Designing a minibinder for a mycobacterial nucleoid-associated protein

The target is a YbaB/EbfC family nucleoid-associated protein from Mycobacteroides abscessus. Its site combines an exposed strand, Ala55 to Asp60, with a largely nonpolar surface that includes Phe44, Val54, Phe69 and the helix running from Leu78 to Asp94. Nothing here is measured: all structures and outcomes are computed predictions.

Target sequence: MEIKRHPILSAEQARGAAFEDAVHKVRRHIADTQVEVISPDGAFTIVLDGDGSVAEATLDENVTDEEFFGQYRGENTLGDMITEMLADGYKKVDQSIDTRIEAEFGSIRQGH

The 69-residue starting binder, with one strand and two helices at the site: RKIKLKPDGDDTGAAATFFTALNQVASAYRSLLDASDDDDDDDTEEAIERLKESAATMLSEGLKEVLSS

This is the structural model for those sequences.
């Protein structure tokens, strides 16, 4: 038989607990998030985690250095390509986090 | 078929060197993106272009070394 507590702060405690739960869930989501970004030719892959660190990177071993680097001798350099991959990856990471924030906090704002 | 560039343990070969450089570029770029949401964009835009130029040189040399090893 659980002991009933007088609900002096029941509404405020419920909102506080729901808010803390939502913060925890969003933090968990960030810690678990990984976004994969693949170069236009498919040869180079970067995986970003939720805090923006590079969790993994791979290169297709079938690509010769002429086939891969020849693409990036002109105005579109390797740095341009990698920077665009990072931009795309961080946009996806931010979108994933924003979506989760709305899902968790949107419910709280609707009064449940 | 795919070369994993993230080092295992204390590996200091070409892949480890490249992966470290990639993380440095990613960290710098993320910081510049966060700063560009502020009011002062001109210095940030120039910093992004410098990052792209240094990344192209540093990472290209690192990837060439990975492919040649």
């Amino acid at each position: 038989m659980e002991i009933k507590r007088h609900p002096i702060l029941s509404a405020e405690q419920a909102r506080g607990a729901a808010f803390e739960d939502a913060v925890h869930k969003v933090r968990r989501h960030i810690a678990d998030t990984q976004v994969e970004v693949i170069s236009p030719d498919g040869a180079f892959t970067i995986v970003l985690d939720g805090d923006g660190s590079v969790a993994e990177a791979t290169l297709d071993e079938n690509v010769t250095d002429e086939e891969f680097f020849g693409q990036y001798r002109g105005e579109n350099t390797l740095g341009d390509m990698i920077t665009e991959m990072l931009a795309d990856g961080y946009k996806k990471v931010d979108q994933s986090i924003d979506t989760r924030i709305e899902a968790e906090f949107g419910s709280i704002r609707q009064g449940h | 078929r795919k070369i994993k560039l993230k080092p295992d343990g204390d590996d200091t070969g070409a892949a480890a060197t490249f992966f470290t450089a990639l993380n440095q570029v990613a960290s710098a770029y993320r910081s510049l993106l966060d700063a560009s949401d502020d009011d002062d964009d001109d210095d940030t835009e120039e910093a992004i272009e410098r990052l792209k130029e240094s990344a192209a040189t540093m990472l290209s040399e690192g990837l060439k070394e990975v492919l040649s090893s």

Each round mutates the working design, the best binder so far. Mutated residues are the binder's, and the residues they touch are the target's.

Round 1 tests F19A. Phe19, in the binder's first helix, rests on the target's Val54, Glu56 and Ala57. Would this swap improve the design?

Prediction: No, it is a lateral change and is not kept. Ala19 makes no lasting contact, so the ring's packing seems dispensable here.

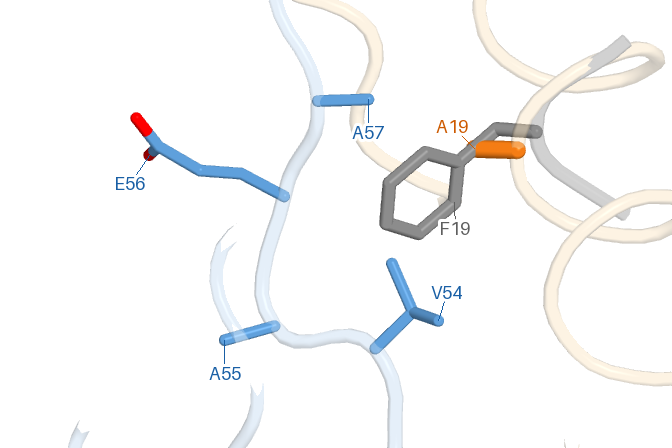
F19A beside target Val54 to Ala57, with the old side chain gray, the new one orange and target residues blue. Each close-up shows one of several predicted models, with close polar atoms joined by dashes; a bond that most other predictions lack is treated as absent in the text.

Round 2 tests A56D. Ala56, in the binder's second helix, only grazes the target's Thr77, Leu78 and Gly79. Is the mutation expected to weaken binding?

Prediction: No, it strengthens it, and A56D joins the working design. Asp56 packs against Thr77 and hydrogen-bonds to the backbone of Leu78 and Gly79. These begin a target helix, so the carboxylate probably caps its free amide groups.

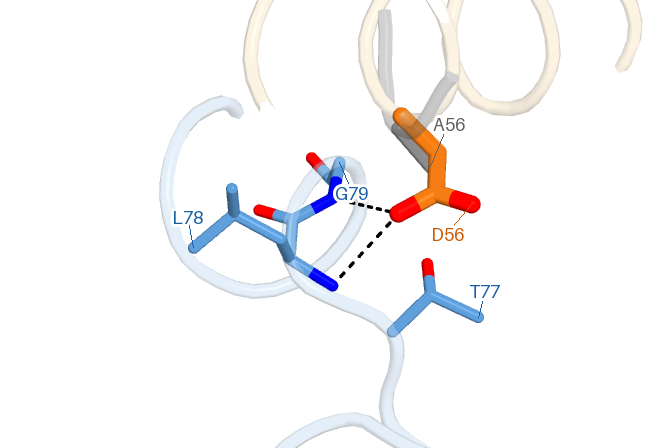
A56D beside target Thr77, Leu78 and Gly79.

Round 3 combines K2V, L5V and K64E. In the binder's strand, Lys2 contacts Thr58 and hydrogen-bonds to Gly42's backbone, while Leu5 pairs backbones with Ala57 and packs there and on Thr58. Lys64, in the second helix, touches Phe69. Is this variant an improvement?

Prediction: No, it is a large step backward. Val2 keeps only Thr58, Glu64 still touches Phe69, and Val5 loses its backbone pairing. A loosened strand may be responsible, though no mutation is isolated.

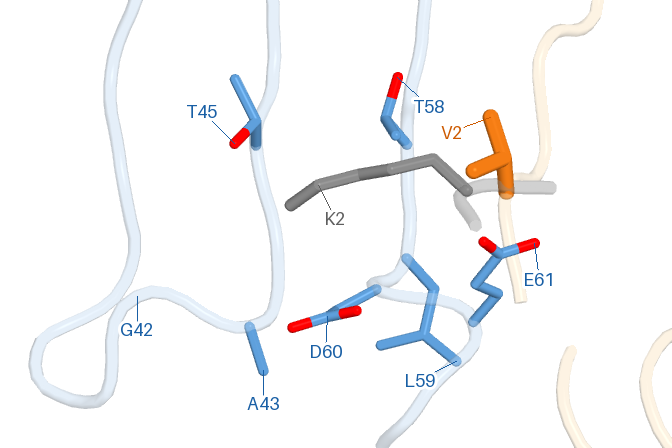
K2V with target Gly42, Thr45 and Thr58 to Glu61.

Round 4 pairs L22V with L67N. The binder's Leu22 sits against Ile46 and Val54, and its Leu67, ending the second helix, against the target's Leu59, Val63 and Phe69. Would adopting them improve the design?

Prediction: No, it is a major setback. Val22 no longer reaches Ile46, and polar Asn67 merely brushes Asp65. Both give up nonpolar packing, a likely cause.

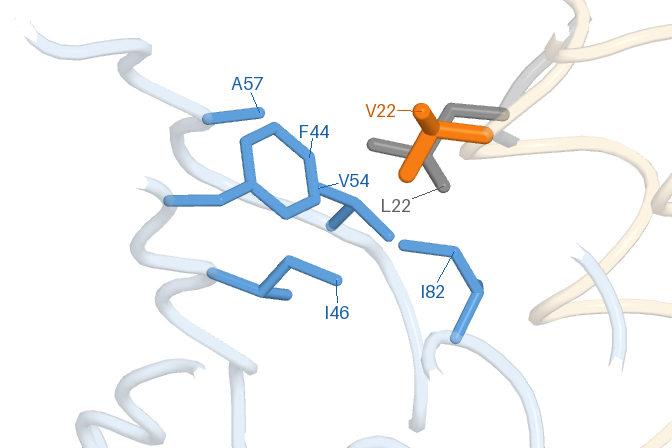
L22V among target Phe44, Ile46, Val54 and Ile82.

Round 5 pairs L22Y with K64R. Binder Leu22 touches Ile46 and Val54, and Lys64 touches Phe69. Does modelled binding weaken?

Prediction: Yes, it is weaker. Tyr22 additionally reaches Phe44, Ile82 and Leu86 and hydrogen-bonds to Ile82's backbone, while Arg64 stays on Phe69. The added contacts do not explain the loss, though the larger ring may crowd the pocket.

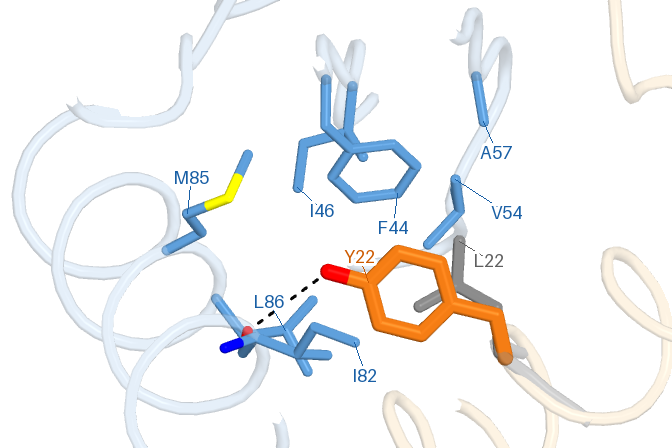
L22Y among target Phe44, Ile46, Val54, Ile82 and Leu86.

Round 6 combines K2R, K4Y and K52R. Binder Lys2 contacts Gly42 and Thr58, Lys4 skims Ala57 and Thr58, and Lys52, in the second helix, leans on Thr83. Is this an improvement?

Prediction: No, it is on par and is set aside. Arg2 adds hydrogen bonds to Ala43, Thr45 and Thr58, Tyr4 packs against Glu56 and Thr58, and Arg52 forms a salt bridge with Asp80. Such polar contacts may barely repay the water they displace.

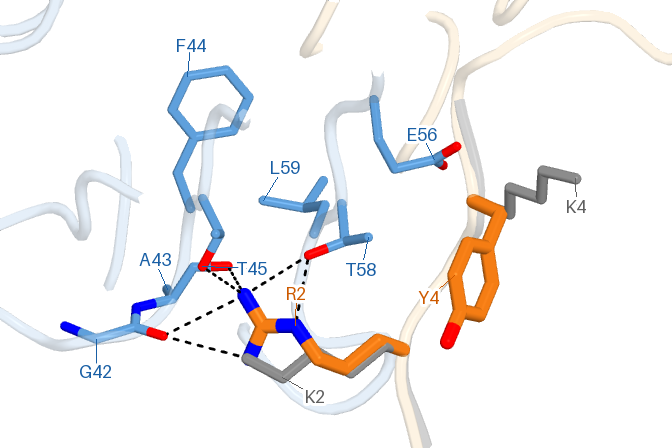
K2R and K4Y beside target Gly42 to Thr45, Glu56 and Thr58.

Round 7 pairs L5M with L33Q. Binder Leu5 lies along Ala57 and Thr58, and Leu33, in the first helix, touches Ala87. Would switching improve the design?

Prediction: Yes, and both mutations are carried forward. Met5 preserves the backbone pairing and packing, while Gln33 only skims Tyr90 and Asp94. The binder's Tyr29 gains contact with Tyr90, and its Lys52 with Asp80. Subtle repacking may help, but neither mutation can be credited alone.

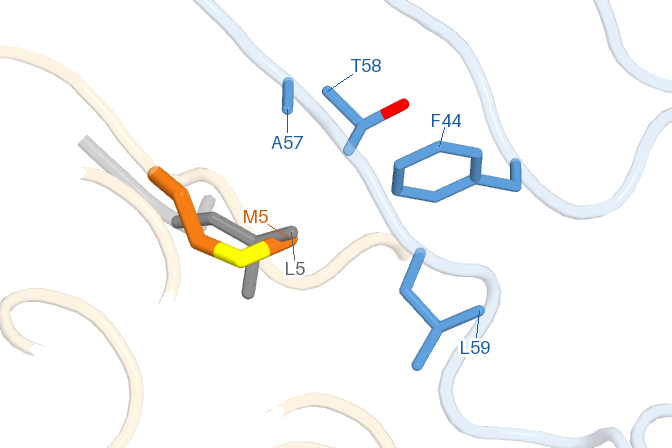
L5M beside target Phe44 and Ala57 to Leu59.

Round 8 tests L63H. Leu63, in the binder's second helix, nestles among the target's Phe44, Leu59, Phe68, Phe69 and Leu78. Is binding predicted to weaken?

Prediction: Yes, greatly. His63 keeps only Phe69 from that group and touches Asp65. A polar ring probably cannot replace leucine in so oily a pocket.

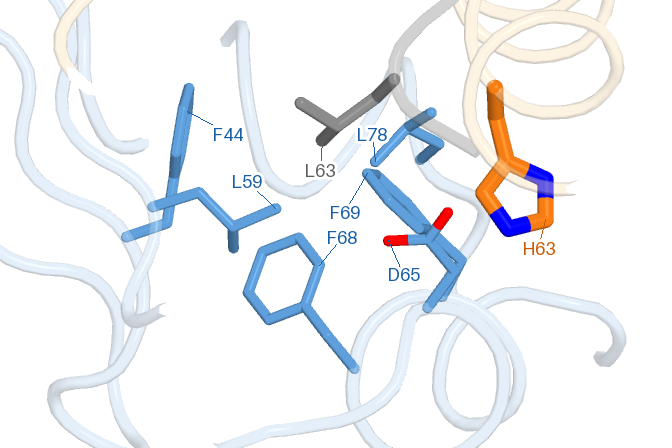
L63H with target Phe44, Leu59, Asp65, Phe68, Phe69 and Leu78.

Round 9 pairs I3L with K4N. Binder Ile3 pairs backbones with the target's Leu59 and touches Glu61, while Lys4 grazes Glu56 to Thr58. Is this variant better?

Prediction: No, it is a long step backward. Leu3 retains those contacts and Asn4 hydrogen-bonds to Glu56 and Thr58, although binder Met5 loses Thr58 and Leu63 loses Phe44. The contacts hardly explain so large a drop; both replacements may be less suited to a strand.

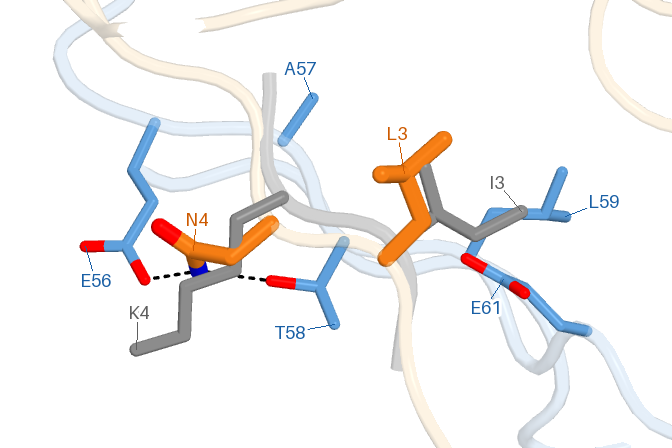
I3L and K4N along target Glu56 to Leu59 and Glu61.

Round 10 tests L67I. Binder Leu67 covers the target's Leu59, Glu61, Val63 and Phe69. Would the swap improve the design?

Prediction: No, it is a setback. Ile67 keeps only Leu59 and Phe69, and binder Leu63 slips off Phe44. The two side chains are equal in size, so shape appears to matter.

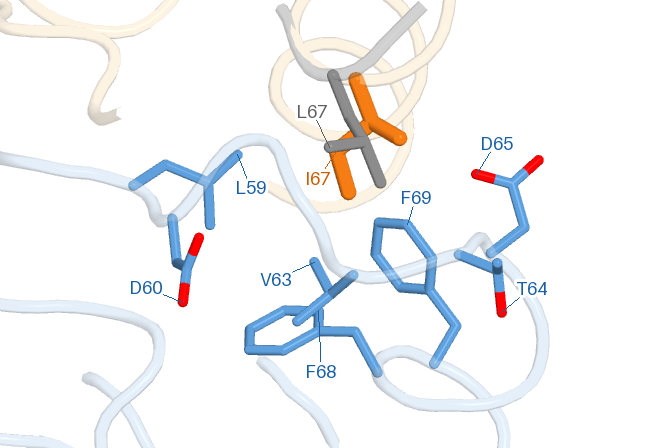
L67I with target Leu59, Val63 and Phe69.

Round 11 pairs M5F with N23V. Binder Met5 lies along Ala57 and Thr58, and Asn23, in the first helix, packs on Val54 and hydrogen-bonds to its backbone. Should weaker binding be expected?

Prediction: Yes, weaker. Phe5 keeps methionine's contacts, but Val23 cannot make the side-chain hydrogen bond, and binder Leu22 also leaves Val54. A looser hold there is a plausible cause.

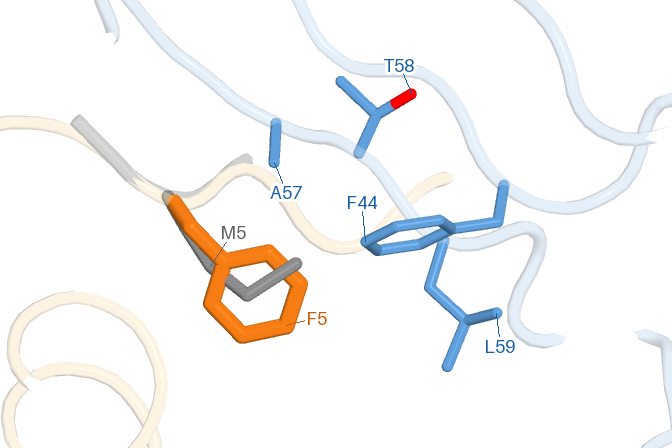
M5F beside target Phe44 and Ala57 to Leu59.

Round 12 combines M5F, N23R and D56G. Binder Met5 contacts Ala57 and Thr58, Asn23 bonds to Val54's backbone, and Asp56 to that of Leu78 and Gly79. Is this an improvement?

Prediction: No, it falls far behind. Phe5 additionally reaches the target's Leu59, but Arg23 only packs against Val54, and Gly56 has no side chain to cap the helix. Given round 2, losing the cap probably contributes.

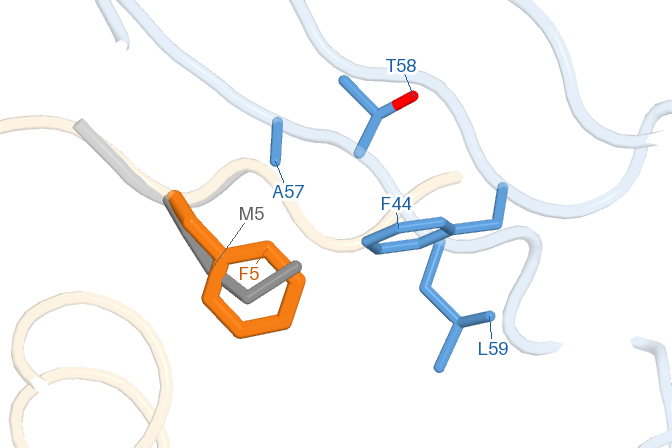
M5F with target Phe44, Ala57, Thr58 and Leu59.

Round 13 combines P7A, L59N and L63A. The binder's loop residue Pro7 brushes Ala55, its Leu59 rests on Ile82, and its Leu63 fills the pocket by Phe68 and Phe69. Would adopting these improve the design?

Prediction: No, it is a severe setback. Ala7 pairs backbones with Ala55 and Asn59 hydrogen-bonds to Thr77, Leu78 and Gly79, but Ala63 only grazes Leu78. The new bonds apparently cannot offset the lost nonpolar packing.

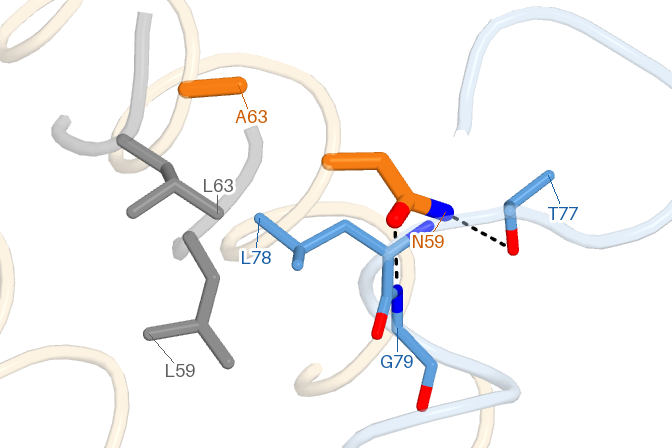
L63A and L59N near target Thr77 to Gly79, with the old binder overlaid on the new pose.

Round 14 combines M5E, P7A and F19A. Binder Met5 pairs with Ala57, Pro7 brushes Ala55, and Phe19 covers Val54 to Glu56. Does computed binding weaken?

Prediction: Yes, sharply. Glu5 just skims Ala55, neither alanine holds a contact, and the binder's strand slips along the target, its Ile3 pairing with Ala57 instead of Leu59. Since F19A alone was neutral, a charge at nonpolar position 5 is a reasonable suspect.

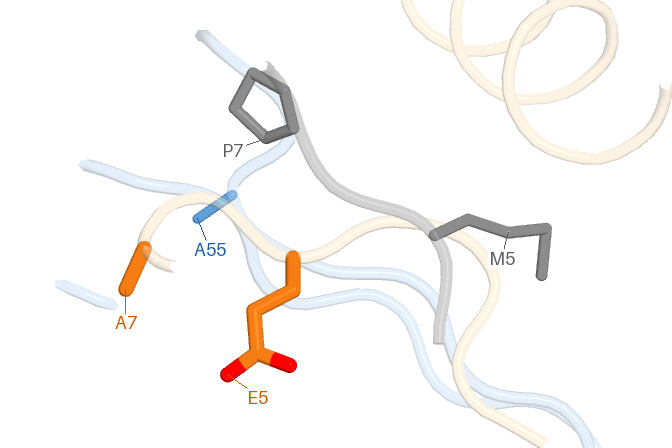
M5E and P7A near target Ala55, with the old binder overlaid on the new pose.

Round 15 combines R1S, K6R and K64R. At either end of the binder's strand, Arg1 pairs backbones with Glu61 and Lys6 grazes Ala55, while Lys64 touches Phe69. Is this variant better?

Prediction: Yes, and all three mutations enter the working design. Ser1 adds a hydrogen bond to Glu61, while Arg6 and Arg64 form salt bridges with Glu56 and Asp65, respectively. Matching this acidic rim likely helps, though individual contributions are unknown.

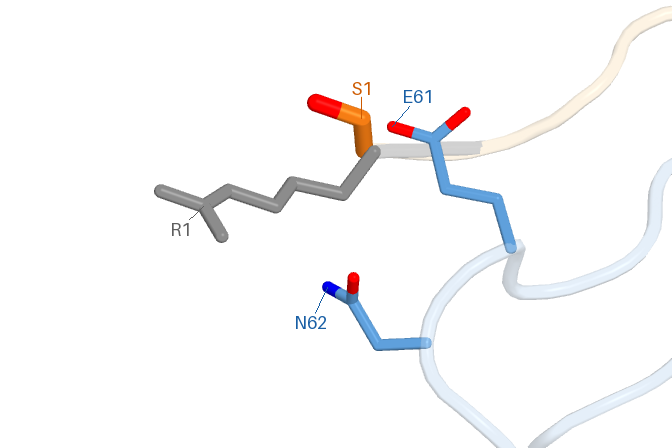
R1S beside target Glu61 and Asn62.

Round 16 combines K2T, D38S and T57V. Binder Lys2 touches the target's Thr58 and Leu59, while Asp38 in a loop and Thr57 in the second helix make no lasting contact. Would switching improve the design?

Prediction: No, it is a lateral move and is not kept. Thr2 only skims Thr58 to Glu61, and Ser38 and Val57 stay clear of the target. These side chains seem to matter little.

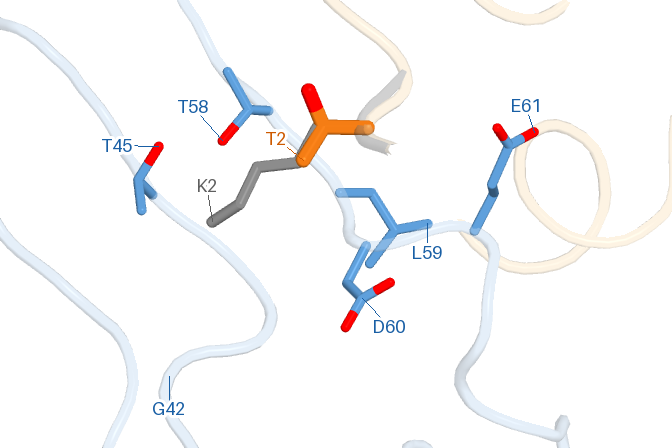
K2T with target Gly42, Thr45 and Thr58 to Glu61.

Round 17 tests K52D. Binder Lys52 lies against Asp80 and Thr83. Is binding expected to weaken?

Prediction: Yes, by a wide margin. Asp52 hydrogen-bonds to Thr83 but puts a negative charge beside Asp80, so repulsion is the likely cause.

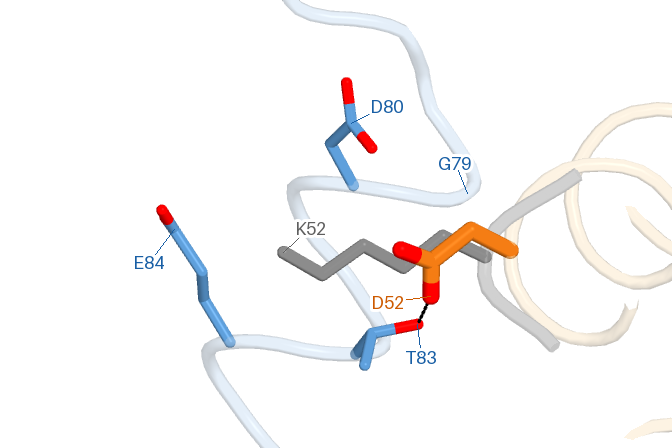
K52D beside target Gly79, Asp80, Thr83 and Glu84.

The best design overall comes from round 15 and carries R1S, L5M, K6R, L33Q, A56D and K64R. It is predicted to bind far better than the start, with a confidently modelled interface.

Final sequence: SKIKMRPDGDDTGAAATFFTALNQVASAYRSLQDASDDDDDDDTEEAIERLKESADTMLSEGLREVLSS

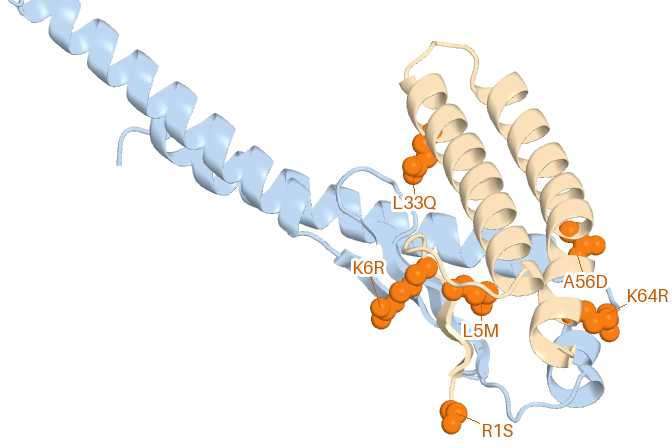
The final complex, with the target pale blue, the binder pale orange and side chains that differ from the start as orange spheres.

The predictions favor a binder strand paired with the target's Ala57 to Glu61, with isoleucine at position 3 and methionine or leucine at 5. They favor leucines at binder positions 22, 59, 63 and 67 against the nonpolar surface, most clearly at 63 and 67. Around these, they favor Asp56 capping the target helix, Asn23 bonding to the target's Val54, a positive residue at 52 near Asp80, and, as a group, Ser1, Arg6 and Arg64 facing the acidic rim.

Binder positions 2 and 19 appear more forgiving. The predictions argue against polar or reshaped replacements for the packed leucines, negative charge at 52, and changes that disturb the strand pairing. Extra contacts alone do not ensure a better predicted binder.